# Side-chain swaps in a minibinder against a Pseudomonas oxidase family protein

The target was a *Pseudomonas* protein of the pyridoxamine 5'-phosphate oxidase family. The site consisted mainly of β-strands, together with loops and a short stretch of helix.

Target sequence: MIEITADMEVIIKQAILSSVVTFNENGTPNVSLKASLTVVSGGLYFIDIASPQTILNLRLNPAVEINVIDITQRRGYRFKGRALILLSNEDEFLVIANWVRAANGPEHPVHHVIKIEATSITPLLSPARVYGQSSSKSK

Starting binder, 71 residues: SEFFSDEEIRKALENAIKEEIEFIKELLENGMKEEAKALLSALAAFVYGLFDVENFKKMLKEKGIDFDDLN

The predicted pose of the binder on its target:
Amino acid sequence: MIEITADMEVIIKQAILSSVVTFNENGTPNVSLKASLTVVSGGLYFIDIASPQTILNLRLNPAVEINVIDITQRRGYRFKGRALILLSNEDEFLVIANWVRAANGPEHPVHHVIKIEATSITPLLSPARVYGQSSSKSK
Amino acid sequence: SEFFSDEEIRKALENAIKEEIEFIKELLENGMKEEAKALLSALAAFVYGLFDVENFKKMLKEKGIDFDDLN
């Protein structure tokens, strides 16, 4: 298991948004933007409220890529691994749901809790280098 | 190891950004201006990290949002 370091936690907090990349059935990528990526007791999670394509994709293929960038520091991390959709009756689901509600309010919806088992973590440098530059460069 | 090419990810990311912009538009239509501004600022920071700012401004204009008016 790859360790989530304190620096990664800081970057995740500072980034606010993350990209969650999953496999569509036809092999193309689906991306959703999440503000809920968080680290709890060394585990990496996000919650889902309204991204049905992400959830459908993960049920068929648990492979996931997550990118976070702190623009202020001009660096971030790419997490690659497998997603586990926690069942709502699991203790781990309840712990994460309670943590989310403590941070966001007792009525904050928690439809799915997704745990990320990272198999590769790559540091990301400079915002322009994550996915290369846009092919439609302005002139 | 890369799951996808940069171009595949960039196209999918453009779609995700457009979806987020649509949600910002919904916030504005519901009179939630401060929430919309906060989310747009976070989205702009995210885009600067991963993407071409001028392309982002074009996507906002397609949805009726002028990025420069919010600064």

Nothing was measured in the laboratory: all structures and binding effects were computed. Each design was made from the best one so far, called the parent, and compared with it. The first parent, the starting binder, could not be placed on the target with confidence.

## I9Y and D52L

The design carrying I9Y and D52L came out about level with the parent in predicted binding. It put an aromatic ring in the binder's first helix and replaced a loop charge with a hydrophobic side chain. Its position on the target remained uncertain, and neither swap was kept.

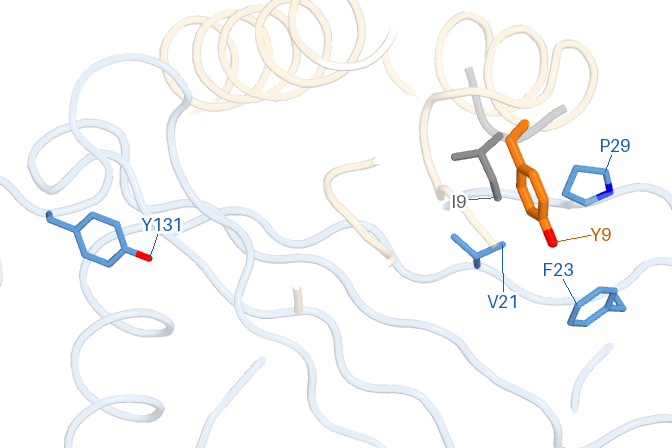
Binder swap I9Y, with the old side chain gray, the new one orange, and target V21, F23, P29 and Y131 blue. Throughout, dashed lines are the polar contacts of just the one model drawn; the text goes by what most predictions agree on, which may be fewer bonds.

## E2S and L50N

Introduced into the parent, E2S and L50N produced a large gain in predicted binding. The binder now took a definite position, with loop residue S2 hydrogen-bonded to target E65 and N50, in the second helix, against target I69. Removing glutamate may have relieved repulsion from E65, although neither swap was tested alone. This design became the parent.

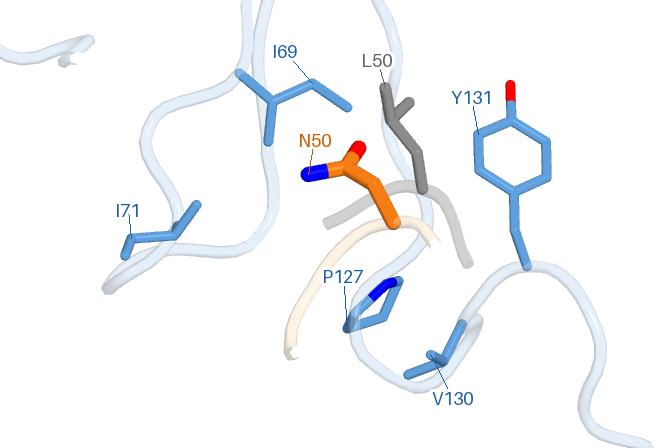
Binder swap L50N near target I69, I71, P127, V130 and Y131.

## A16L and N50V

Together, A16L and N50V were a large loss for predicted binding. In the parent, binder A16 rested on target V31 and binder N50 on target I69; the variant had no reliable placement. Leucine may have been too bulky, or β-branched valine may have suited the helix poorly. Both were discarded.

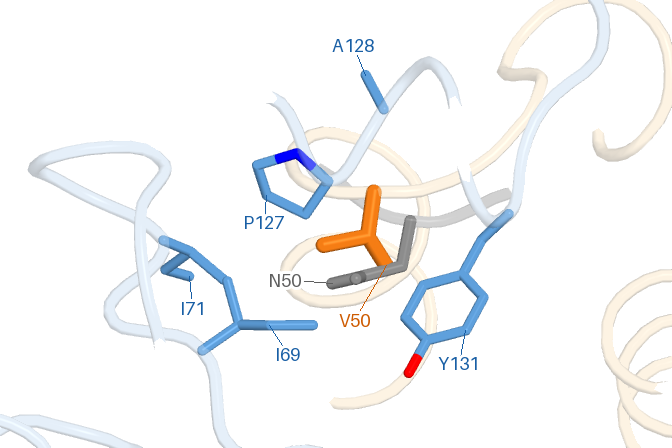
Binder swap N50V near target I69, I71, P127, A128 and Y131.

## F4V

The F4V variant showed much poorer predicted binding. The ring of binder F4 had reached from a loop to target V21, F23, T28 and P29, and without it the binder no longer docked convincingly. Valine, though hydrophobic, was probably too short to cover this patch. F4 stayed.

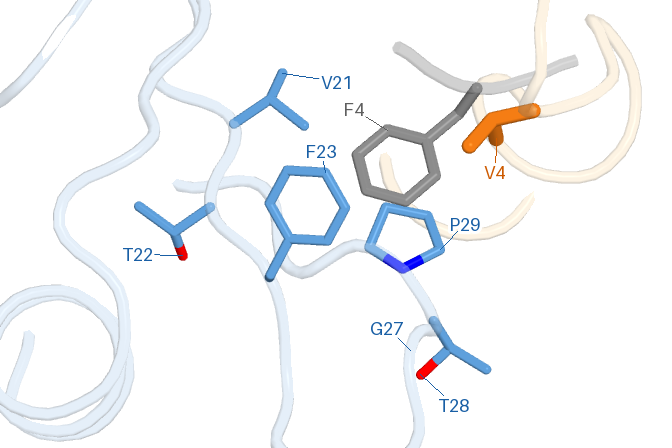
Binder swap F4V, laid onto the earlier design's pose, with target V21, F23, T28 and P29.

## R10Y and Y48E

Introducing R10Y and Y48E gave an improvement in predicted binding. In the first helix, R10 had lacked a steady partner, whereas Y10 lay against target Y131. In the second, Y48 had only grazed target R74, whereas E48 rested on target I71. Binder S2 also gained a hydrogen bond to target R129, and binder D6 packed against that arginine and formed a salt bridge. Aromatic packing and an acidic group near R74 could each have helped. Both swaps were carried forward.

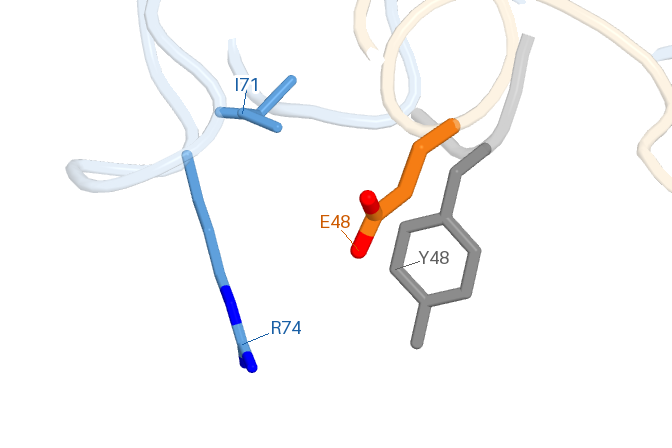
Binder swap Y48E beside target I71 and R74.

## F46H

The binding prediction for F46H was a large loss. In the second helix, F46 had contacted target L17, S19 and L33. Histidine kept these neighbors, added target S18 and I69, and hydrogen-bonded to target Y131 and the L17 backbone, while the binder's links to target R129 disappeared. The new bonds probably did not repay the cost of burying a polar ring among leucines. The parent was retained.

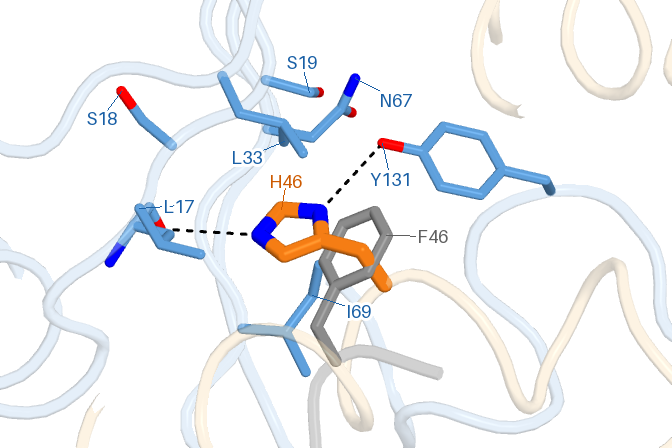
Binder swap F46H, with the old binder laid onto the new pose, among target L17, S18, S19, L33, I69 and Y131.

## Y10R and L43M

The design with Y10R and L43M came out behind the parent in predicted binding. M43, in the second helix, settled against target L17 and L33, which leucine had scarcely reached. However, binder R10 only brushed target Y131 and G132, and the links to target R129 were lost. Giving up the tyrosine may have outweighed any benefit from methionine. Neither swap was kept.

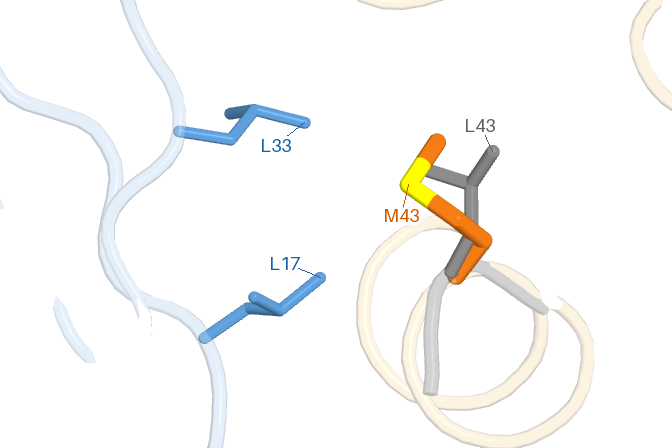
Binder swap L43M beside target L17 and L33.

## F4M and A16E

Introduced together, F4M and A16E produced a large loss in predicted binding. The contacts of binder F4 around target F23, and of binder A16 with target V31, gave way to an uncertain placement. Methionine lacks a broad, flat ring, and glutamate brings bulk and charge to a nonpolar contact, so either could have been responsible. The parent stood.

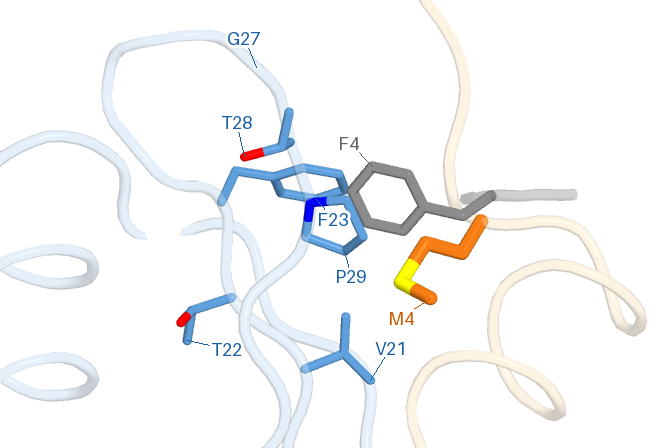
Binder swap F4M near target V21, F23, T28 and P29.

## A45P

A45P was a large loss for predicted binding. Alanine in the second helix had lightly touched target I71; proline pressed on both I69 and I71, and the binder shifted. It picked up contacts with target I16, S18 and L33 but lost those with R129. Proline cannot donate a helical backbone hydrogen bond and may, in this setting, have disturbed how the helix sat. It was not kept.

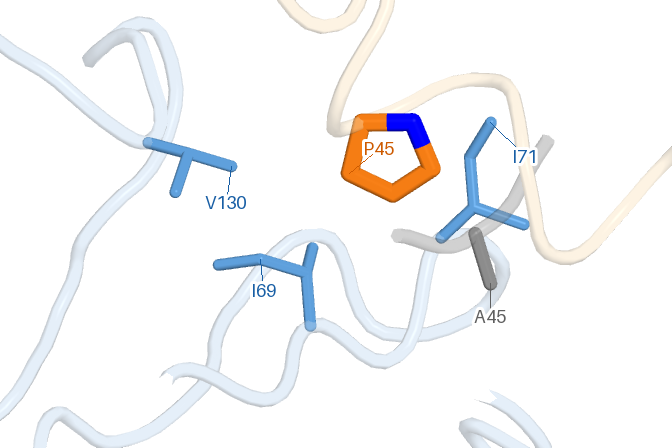
Binder swap A45P, with the old binder laid onto the new pose, near target I69, I71 and V130.

## Y10R and N50F

The variant with Y10R and N50F showed poorer predicted binding. Binder R10 traded ring packing on target Y131 for hydrogen bonds to the backbones of Y131 and G132. Binder N50 had touched target I69 and made a backbone hydrogen bond with Y131; F50 lacked that bond but spread across target N67, V68, I69, L124 and Y131. The links to target R129 vanished again. Broader contact apparently did not make up for what was surrendered, and both swaps were dropped.

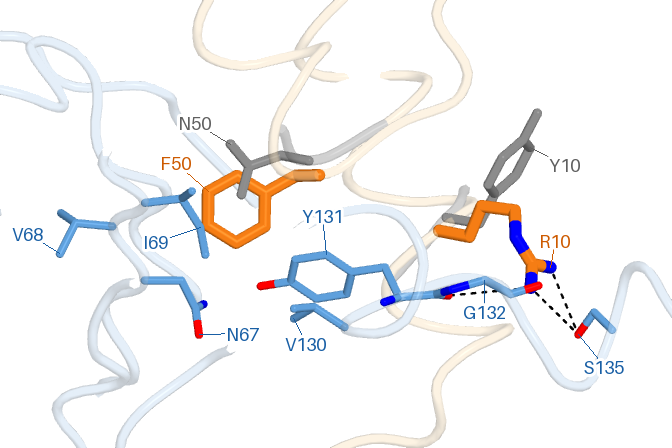
Binder swaps N50F and Y10R with target N67, V68, I69, Y131 and G132.

## A42M

Introducing A42M gave an improvement in predicted binding. In the second helix, alanine had reached only target L17, whereas methionine covered I16 as well, probably a better fit to these hydrophobic loop residues. Binder G49 also gained a backbone hydrogen bond to target S126. The links to target R129 were lost here too, suggesting that they were dispensable. This design became the parent.

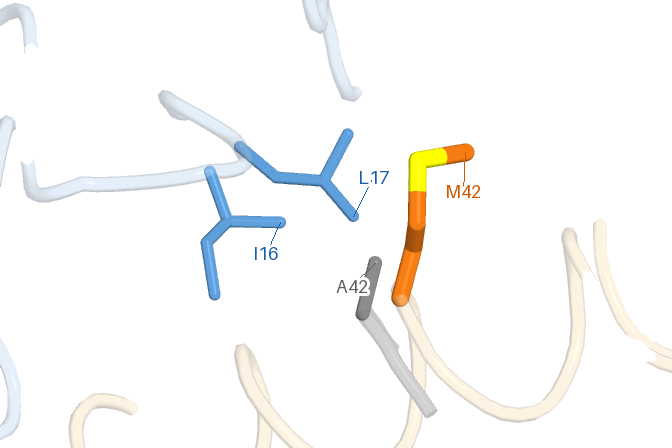
Binder swap A42M beside target I16 and L17.

## G49A

The binding prediction for G49A was essentially no change. Alanine kept the backbone hydrogen bond from the second helix to target S126 and added contact with target I71. There seemed to be room for a methyl group but little reward for it, and G49 stayed.

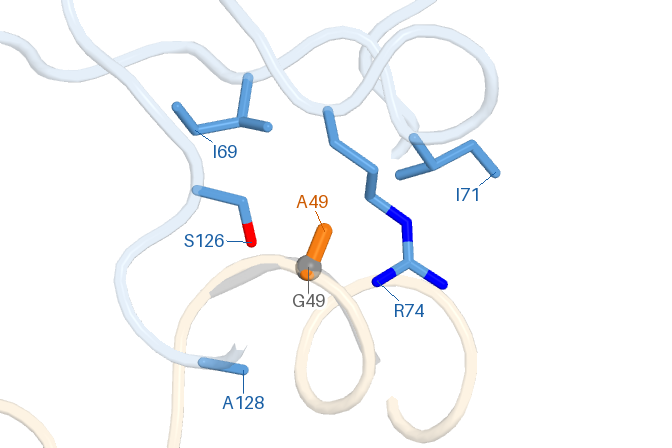
Binder swap G49A near target I69, I71, R74, S126 and A128.

## A16Y and D52V

The design with A16Y and D52V came out far behind the parent in predicted binding. Binder Y16 extended beyond target V31 to S32 and L33, while loop position 52 moved from target Y131 to V130. Binder Y10 lost target Y131, and binder N50 lost target I69. The large ring may have levered the binder out of place, although the loop swap could also have contributed. Neither was kept.

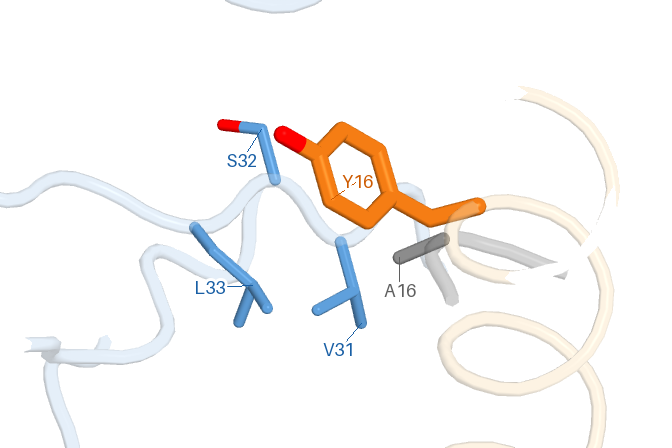
Binder swap A16Y against target V31, S32 and L33.

## K25A and G49A

Introduced into the parent, K25A and G49A produced no appreciable change in predicted binding. Position 25, in the first helix, made no lasting target contact as either residue. Binder A49 touched target I71 and R74 and preserved the bond to target S126, again without evident benefit. The parent was retained.

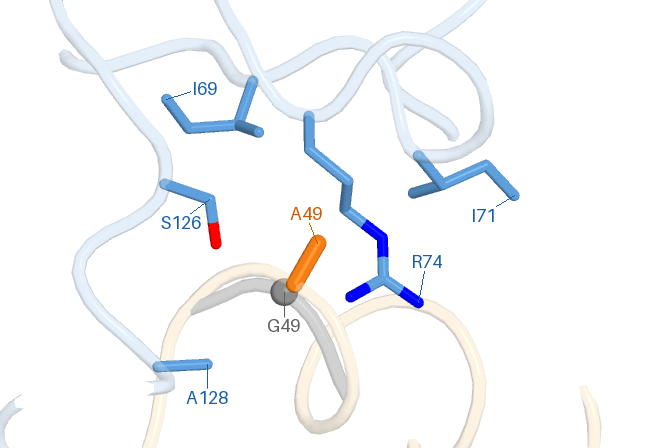
Binder swap G49A with target I71, R74 and S126.

## A45P and G49A

The pair A45P and G49A was roughly neutral for predicted binding. Binder position 45 exchanged target I16 for I71, while binder A49 also met I71 and held the backbone bond to target S126. Proline was tolerated here, but both M42 and A49 were new since its earlier test, so this comparison could not say why. The pair was not adopted.

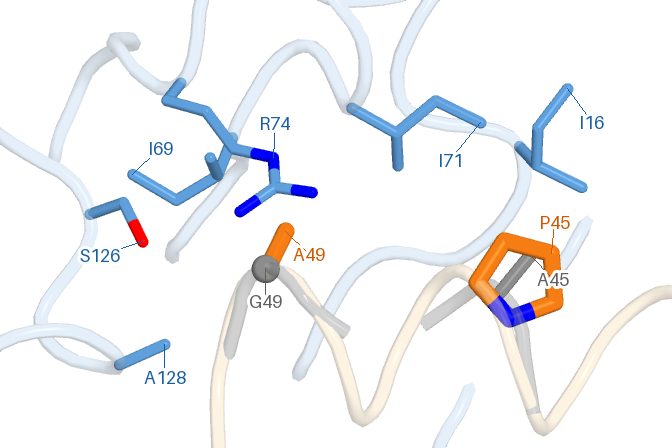
Binder swaps G49A and A45P near target I16, I71 and S126.

## A45P without G49A

The variant with A45P alone showed much poorer predicted binding. Proline again exchanged target I16 for I71, but now binder G49 lost its bond to target S126 and binder N50 left target I69. Since only position 49 differed from the preceding design, A49 had evidently offset the proline, perhaps because alanine stabilizes a helix better than glycine. The parent stood.

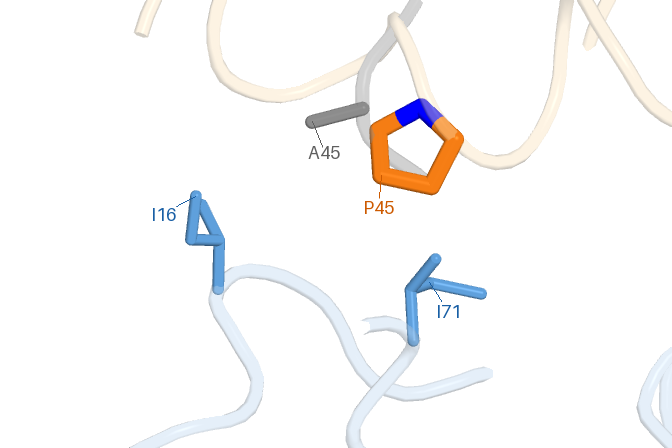
Binder swap A45P with target I16 and I71.

## What the target wants from a binder

The best design carried E2S, R10Y, A42M, Y48E and L50N. It had a confidently modelled interface and far better predicted binding than the start.

Final binder: SSFFSDEEIYKALENAIKEEIEFIKELLENGMKEEAKALLSMLAAFVEGNFDVENFKKMLKEKGIDFDDLN

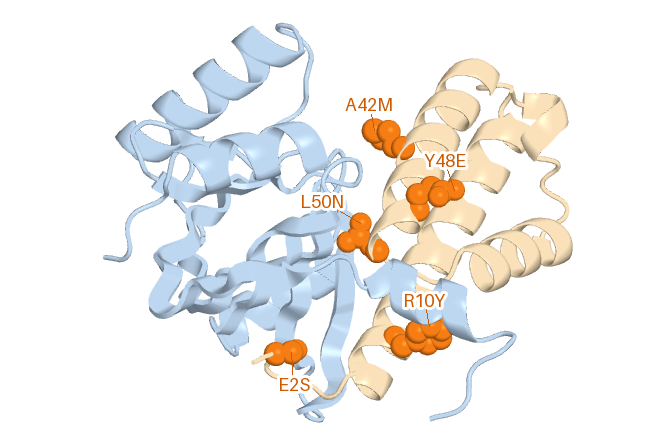
The final complex, with the target pale blue, the binder pale orange and the side chains that differ from the start as orange spheres.

The predictions favored aromatic rings in the binder's opening loop, with F3 against target F23, A63, V64, E65 and K80, and F4 across target V21, F23, T28 and P29. Beside them, small, polar S2 hydrogen-bonded to target E65. In the first helix, they favored Y10 against target Y131 and small A12 and A16 over target V31.

In the second helix, they favored large hydrophobic side chains, with M42 on target I16 and L17 and F46 on target L17 and L33. Glycine or alanine served at binder position 49 beside target S126, followed by N50 on target I69 and loop residue D52 on target Y131. The evidence at binder positions 2, 10, 16, 48, 50 and 52 came only from paired swaps, and F3 and A12 were never varied.

The predictions disfavored shrinking binder F4, making F46 polar, and placing proline at 45 while glycine remained at 49. Designs that enlarged A16 also fared badly. Additional contacts alone were a poor guide, since several designs gained them and still lost predicted binding.